Q: An arginine juts from a helix of this target, a DinB superfamily protein, beside a stretch of nonpolar side chains.

The target sequence is: MITPVLITLFERDLNKLTEEISQYPDDSSLWVVKDGIKNSGGNLCLHLTGNLQHFIGAVLGESGYIRNREAEFNLKNIGKHKLLNEIENTKVAVKDALEQTSKKELEKNYPLPINGETVTTEFYLLSLLAHLSYHTGQINYHRRLLGFPQEQEQEQAKAK

The starting 90-residue minibinder is: SKEDEEVEEALEELLELLKNGEYTDEDLEEIAELAKKTGNIEAVYEFAEALADAIEEDPEVSDIAADVLMSLIDMLVMLKSGGNFDFDSF

Structure prediction before any mutation:
Amino acid sequence: MITPVLITLFERDLNKLTEEISQYPDDSSLWVVKDGIKNSGGNLCLHLTGNLQHFIGAVLGESGYIRNREAEFNLKNIGKHKLLNEIENTKVAVKDALEQTSKKELEKNYPLPINGETVTTEFYLLSLLAHLSYHTGQINYHRRLLGFPQEQEQEQAKAK
Amino acid sequence: SKEDEEVEEALEELLELLKNGEYTDEDLEEIAELAKKTGNIEAVYEFAEALADAIEEDPEVSDIAADVLMSLIDMLVMLKSGGNFDFDSF
Repeated sequence: MITPVLITLFERDLNKLTEEISQYPDDSSLWVVKDGIKNSGGNLCLHLTGNLQHFIGAVLGESGYIRNREAEFNLKNIGKHKLLNEIENTKVAVKDALEQTSKKELEKNYPLPINGETVTTEFYLLSLLAHLSYHTGQINYHRRLLGFPQEQEQEQAKAK
Repeated sequence: SKEDEEVEEALEELLELLKNGEYTDEDLEEIAELAKKTGNIEAVYEFAEALADAIEEDPEVSDIAADVLMSLIDMLVMLKSGGNFDFDSF
């Protein structure tokens, strides 16, 4: 019963992620790190798509996806189009895995320990959904902070 | 306590509105607020399930309904983890 709503919520939040990535002014803006920002919007996008393709797509859906978490935070200068395509791959992987996950499987323990603890598959899916929303909010602020300095630079350039 | 009983009565009335499909956006906002006050994981879970069922039966789900359900889910994650869930470890 809750599985169809989980699919809907993941699709809704992944669509929000698509919207946030699309709104960056250019490819290079995705990768800027400054003024106390720990992770760029581009790296957070790679992280979210790698995380969901692994923990949902590979672990629950047996997609064959192989995660490289280190690369999610170390890659730079990936084009916006590639990030948007990776989000689409993630939507497909999440939907396919959850459509084949029964209510009985949701009530069982997730196959991997999480932070050294055993949790149900349902609870971990709720945690992954919260994680997606959490980082999408960080991407929103990363994008908006970049827009603020660009507006000030435009005004200074006009005064010259 | 009397305050706890009043909160529980309000929650039960809101739960019936969800099950009957007779809720308003204001009712949904009240659910989110009362869930924060109670800190009762079982009550939050009951509301999340009822709201999820209402959304599933209504193909024209409002953004407010989905946002409130996300808020309840966030509360469940925090309450069940005891506040120790580390998103940076994902």

How do they meet?

A: That arginine, target Arg12, faces aspartates on the binder's fourth helix, while the third helix and tail loop touch the target elsewhere. All structures and binding changes here are computational predictions, not measurements. Each variant adds mutations to the reference, the best binder so far.

Q: Does E56R with D63W compromise predicted binding?

A: Yes, severely, and no reliable pose emerges. Binder Glu56 originally grazes target Pro4 and Val5, and binder Asp63 forms a salt bridge with target Arg12. Losing that charge pair may hurt, but neither mutation is isolated.

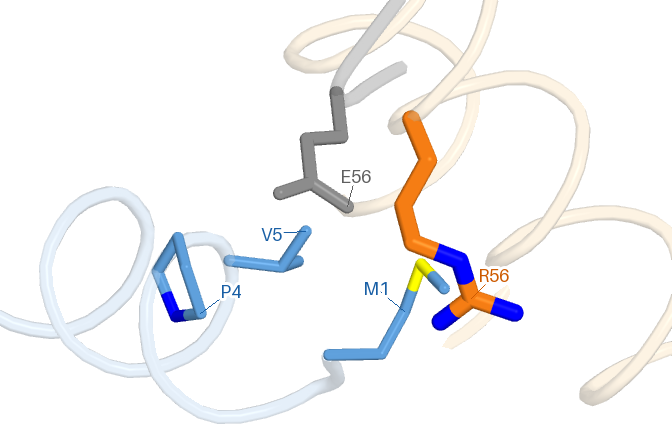
E56R overlaid on the earlier pose near target Met1, Pro4 and Val5, with the old side chain gray, the new orange and target residues blue. In every panel, a dashed line is a polar contact in that particular model; the text counts only contacts that most of the models share.

Q: Up, down or flat: modelled binding after Y45H and L69Y?

A: Far down, with no dependable pose. In the reference, binder Tyr45 hydrogen-bonds to target Glu122, and binder Leu69 rests against target Leu9. Histidine may fall short, or the new tyrosine may crowd its neighbours.

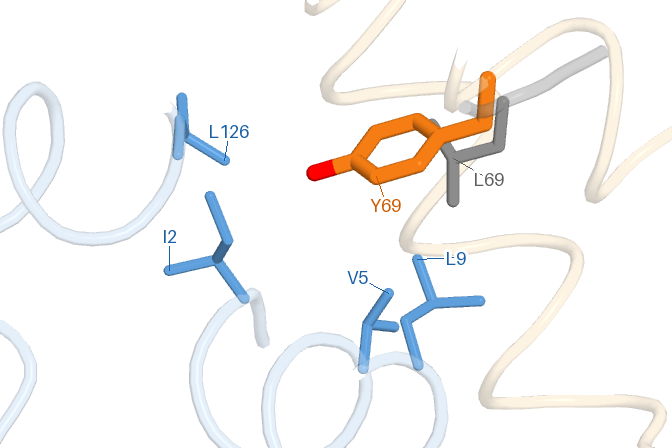
L69Y among target Ile2, Val5, Leu9 and Leu126.

Q: Would A66E with K80R likely loosen the binder's hold?

A: Unlikely; the predicted hold is about the same, so the reference stays. Binder Glu66 keeps alanine's contact with target Arg12 and adds a salt bridge, while binder Arg80 lies against target Phe123 as lysine does.

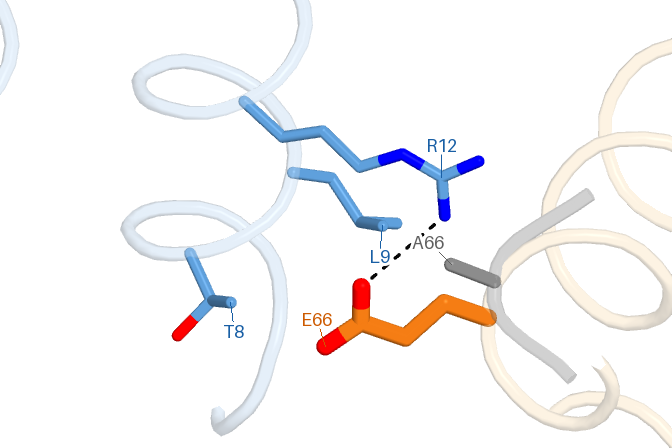
A66E beside target Thr8, Leu9 and Arg12.

Q: Is the variant with D63Q and L69W predicted to bind more tightly?

A: No, far more weakly, and its placement is uncertain. Glutamine lacks the charge that pairs with target Arg12, and tryptophan may be too large beside target Leu9.

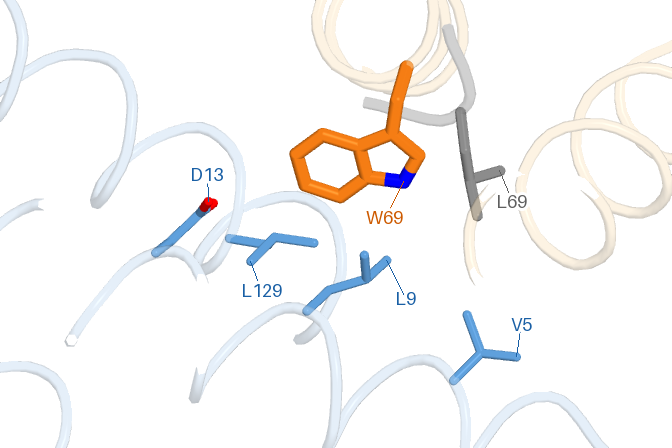
L69W near target Val5, Leu9, Asp13 and Leu129.

Q: Is the L76Y variant worse at binding?

A: No, it is predicted to be better and becomes the reference. Binder Leu76 hardly reaches target Phe123 and Leu126, whereas tyrosine settles against both, its longer ring plausibly filling a gap. Binder Tyr45 and Ala52 also gain contact with target Ile2.

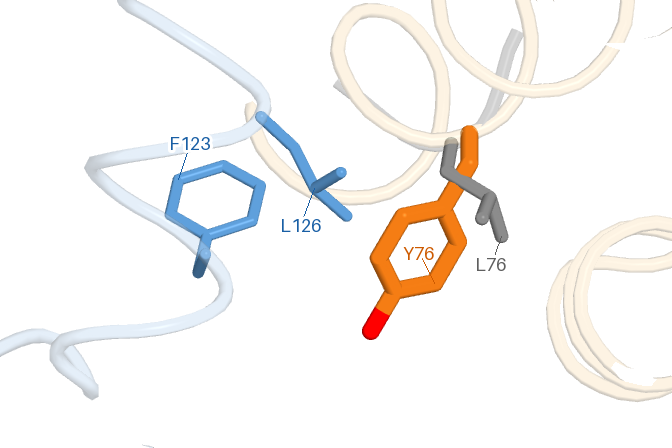
L76Y with target Phe123 and Leu126.

Q: Does A52E with F87M compromise binding relative to this reference?

A: Yes, in the prediction. Binder residue 52 still meets target Ile2 and Val5. Binder Met87 retains contact with target Ala130, His131 and Tyr134, adding a backbone hydrogen bond to the histidine. A charge on a nonpolar patch or the missing ring could be responsible.

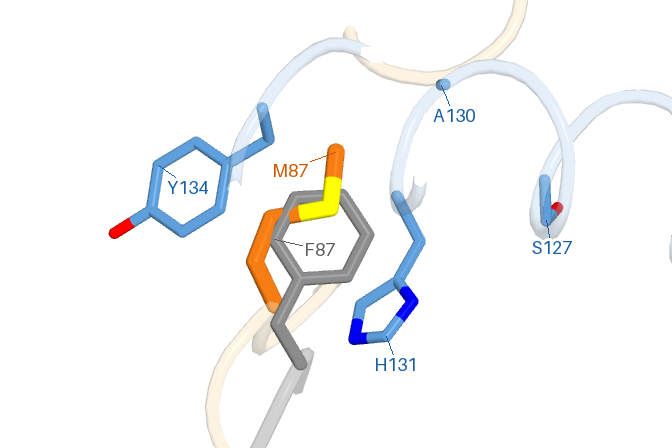
F87M near target Ser127, Ala130, His131 and Tyr134.

Q: Is computed binding up, down or flat after I73T?

A: Down. Threonine still touches target Leu126, but being smaller and polar, it probably suits that greasy surface less than isoleucine does. Binder Tyr45 and Ala52 also lose target Ile2.

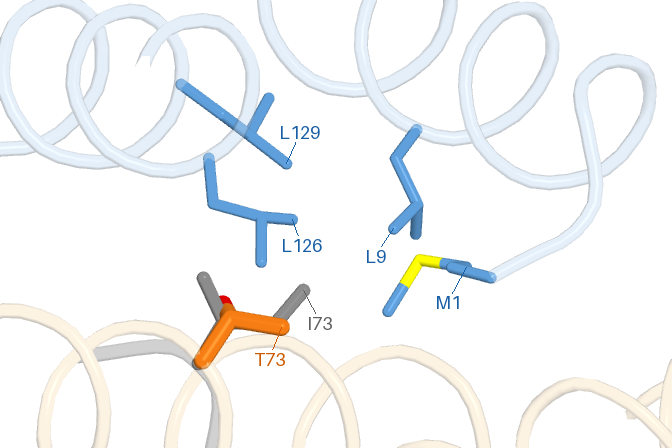
I73T among target Met1, Leu9, Leu126 and Leu129.

Q: Would A52W with L69W likely compromise the hold?

A: Yes, the expected loss is large, and no convincing pose remains. Binder Ala52 sits against target Ile2 and Val5, and binder Leu69 against target Leu9, so the tryptophans probably overfill occupied space.

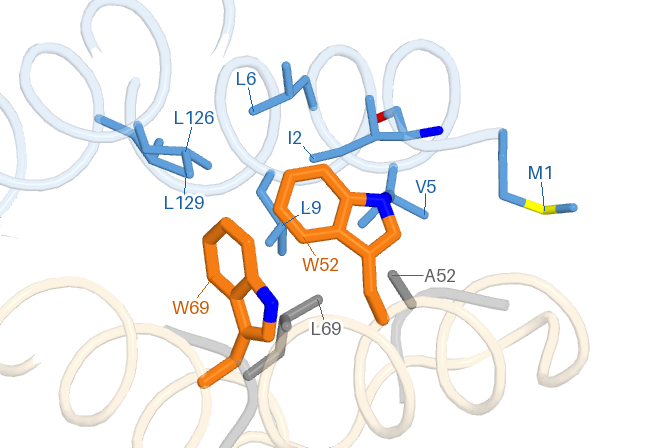
A52W and L69W near target Ile2, Val5, Leu9 and Leu126.

Q: Does the variant with A48N and D67A bind more tightly?

A: No, predicted binding is much weaker. Binder residue 48 merely brushes the target, at Ile2 before and Met1 after. Binder Asp67 forms salt bridges with target Arg12 and Lys16, while alanine makes no lasting contact. That seems the likelier cause, though it is not isolated.

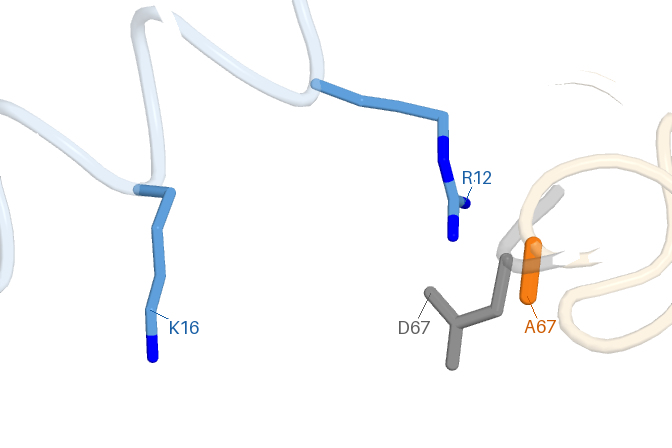
D67A opposite target Arg12 and Lys16.

Q: Is the variant with D88Q and F90Y a worse binder?

A: No, it is modelled as equivalent and is not kept. Backbone hydrogen bonds to target Arg67 and Arg69 persist, needing no particular side chain. Binder Tyr90 adds contact with target Ile114 and a hydrogen bond to target Ser127, without evident benefit.

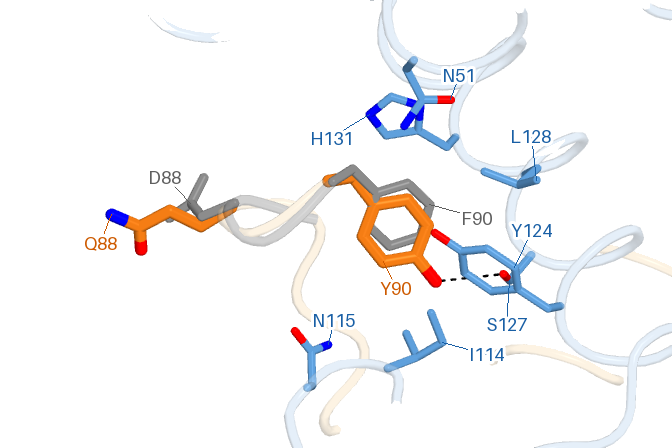
F90Y and D88Q with target Ile114, Tyr124, Ser127 and His131.

Q: Does A52L alone compromise predicted binding?

A: Yes, greatly. Leucine touches target Ile2 and Val5 as alanine does, but binder Glu49, Glu56 and Val77 lose their respective contacts with target Met1, Pro4 and Ser127. The extra bulk may shift the binder, which would also fit the glutamate and tryptophan variants here.

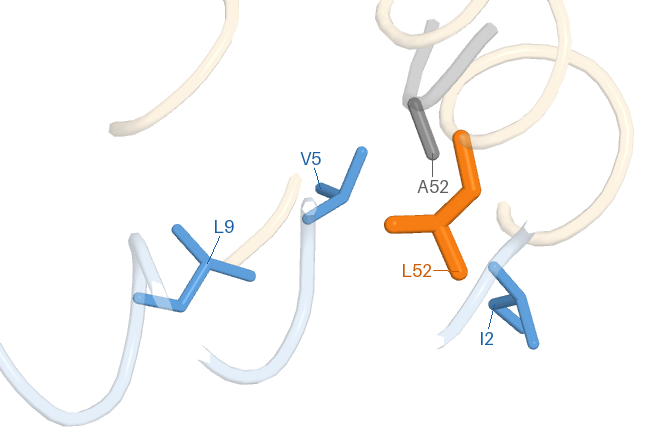
A52L against target Ile2, Val5 and Leu9.

Q: Up, down or flat: expected binding after L69V?

A: Flat, so leucine stays. Valine preserves the contact with target Leu9, suggesting that a smaller aliphatic side chain suffices.

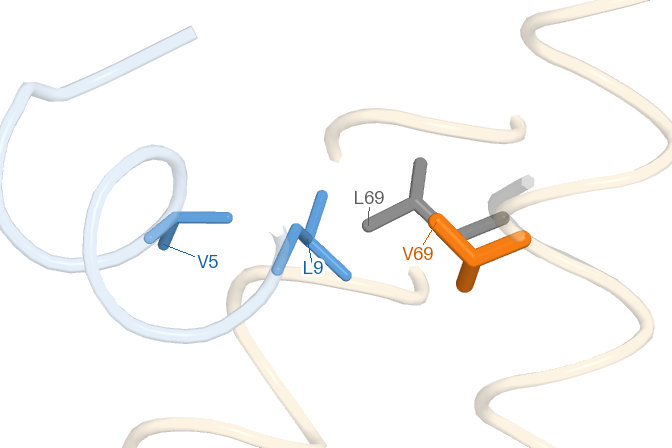
L69V beside target Val5 and Leu9.

Q: Would E49M likely weaken the hold?

A: Unlikely; the computed hold is essentially unchanged, and the reference stands. Binder Glu49 hydrogen-bonds to the backbone of target Met1, whereas methionine leans on target Ile2, apparently an even trade.

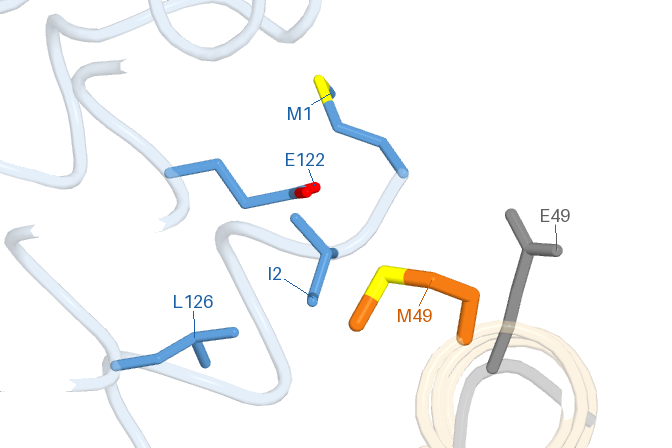
E49M near target Met1, Ile2, Glu122 and Leu126.

Q: Does the variant with A66E and S89N bind more tightly?

A: Yes, by prediction, and both mutations join the reference. Binder Glu66 adds a salt bridge to target Arg12, while binder residue 89 only skims the target, at Asn115 before and Arg69 after. The tail exchanges backbone bonds to target Arg67 and Arg69 for bonds from binder Phe87 to target His135 and binder Asp88 to target Tyr134. Since A66E is neutral alongside K80R, this rearrangement may matter, but the credit cannot be divided.

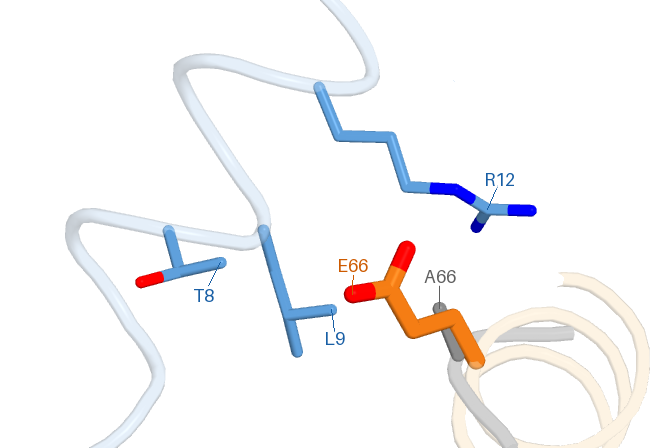
A66E with target Thr8, Leu9 and Arg12.

Q: Is the variant with E56L and I73T worse?

A: Yes, its predicted binding is far worse. Binder residue 56 moves from target Pro4 to Ile2, and binder residue 73 keeps target Leu126 but loses Ile2. I73T is already unfavourable alone, and E56L may add to the cost.

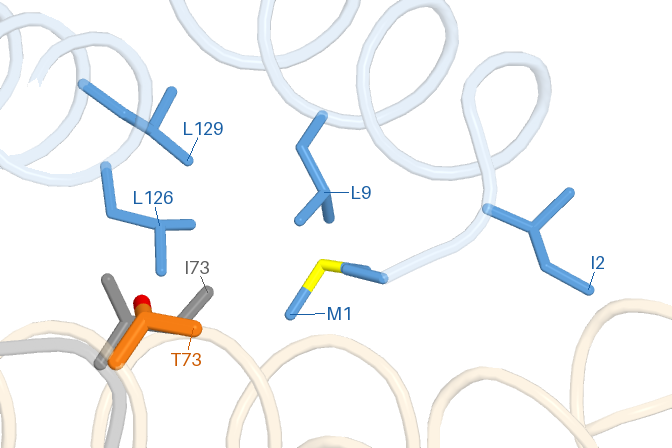
I73T near target Ile2, Leu9, Leu126 and Leu129.

Q: Does M70V compromise modelled binding?

A: Yes. Binder Met70 nestles against target Leu9 and Leu129, while valine scarcely touches the surface. Methionine's length seems necessary to reach both leucines.

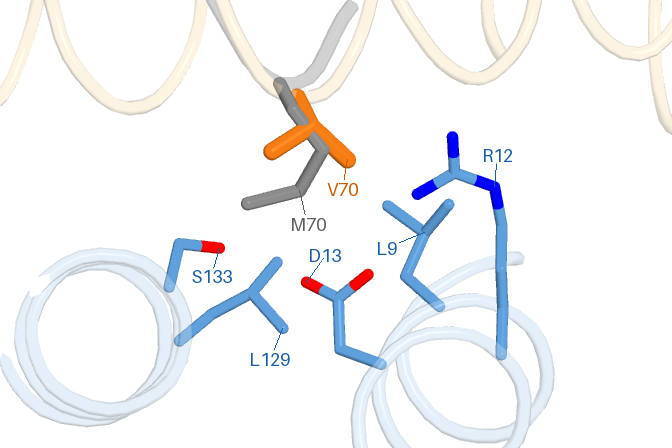
M70V among target Leu9, Arg12, Asp13, Leu129 and Ser133.

Q: After E66P and D88A, is predicted binding up, down or flat?

A: Down. Binder Pro66 touches target Arg12 without a salt bridge and may strain its own helix. Binder Ala88 gives up aspartate's contacts with target Tyr134 for a backbone bond to target Arg69. Either mutation could contribute.

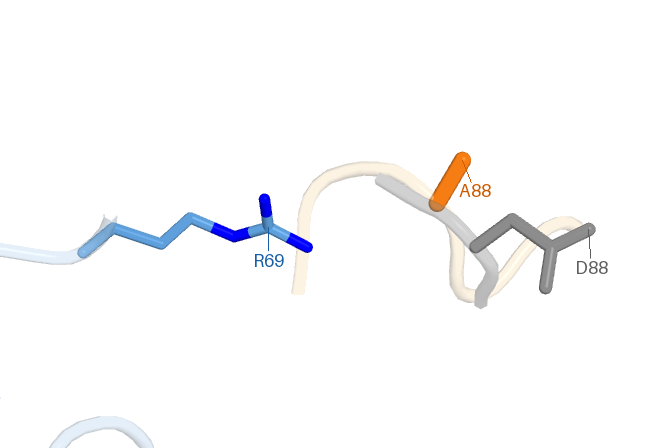
D88A near target Arg69, with the old binder overlaid on the new pose.

Q: Would D74F with S81T likely compromise the hold?

A: Unlikely; the hold is predicted to tighten, making this the reference. Binder Phe74 rests on target Ala130 and binder Thr81 on target Phe123, which aspartate and serine hardly reach. Both add nonpolar surface, so either may help.

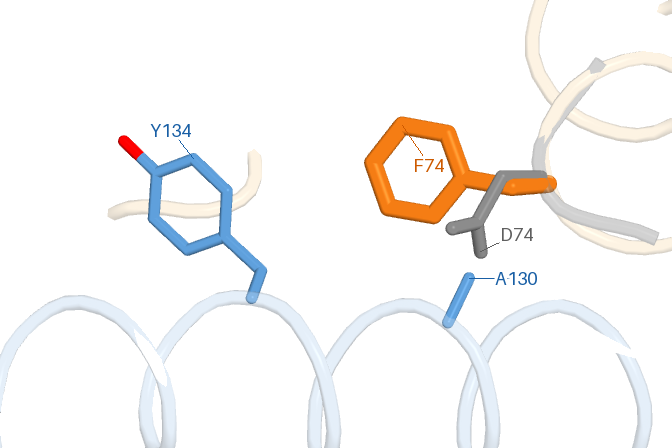
D74F beside target Ala130 and Tyr134.

Q: Which design is best overall?

A: The one carrying A66E, D74F, L76Y, S81T and S89N, predicted to bind far better than the start.

Its sequence is: SKEDEEVEEALEELLELLKNGEYTDEDLEEIAELAKKTGNIEAVYEFAEALADAIEEDPEVSDIAEDVLMSLIFMYVMLKTGGNFDFDNF

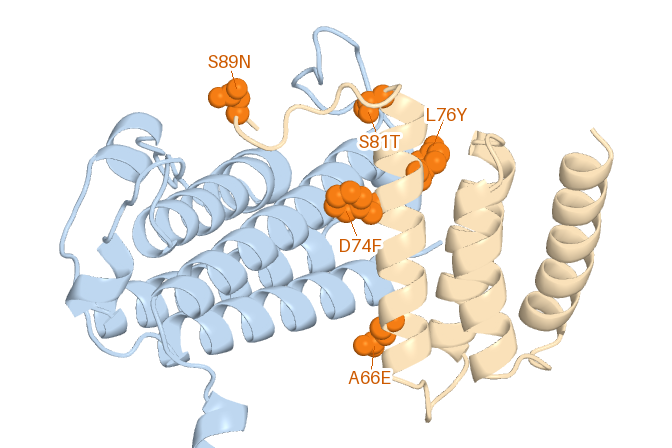
The final complex, with the target pale blue, the binder pale orange and mutated side chains as orange spheres.

Q: What does this target want from a binder?

A: The predictions favor a nonpolar face on the fourth helix: aliphatic residue 69, long Met70, Ile73 and Val77, covering target Leu9, Phe123, Leu126 and Leu129. Binder Tyr76 extends that face, as does the pairing of Phe74 with Thr81. They also favor acidic residues near target Arg12, especially binder Asp67, which retains its salt bridge in the final complex, where binder Glu66 only packs. In the tail, aromatic residues at 87 and 90 cover the surface around target His131.

Binder position 52 fares best as alanine, and the predictions discourage shortening residue 70 or making 73 polar. On the less certain evidence of paired mutations, they also discourage large rings at 69, proline at 66 and removing the charge at 63 or 67.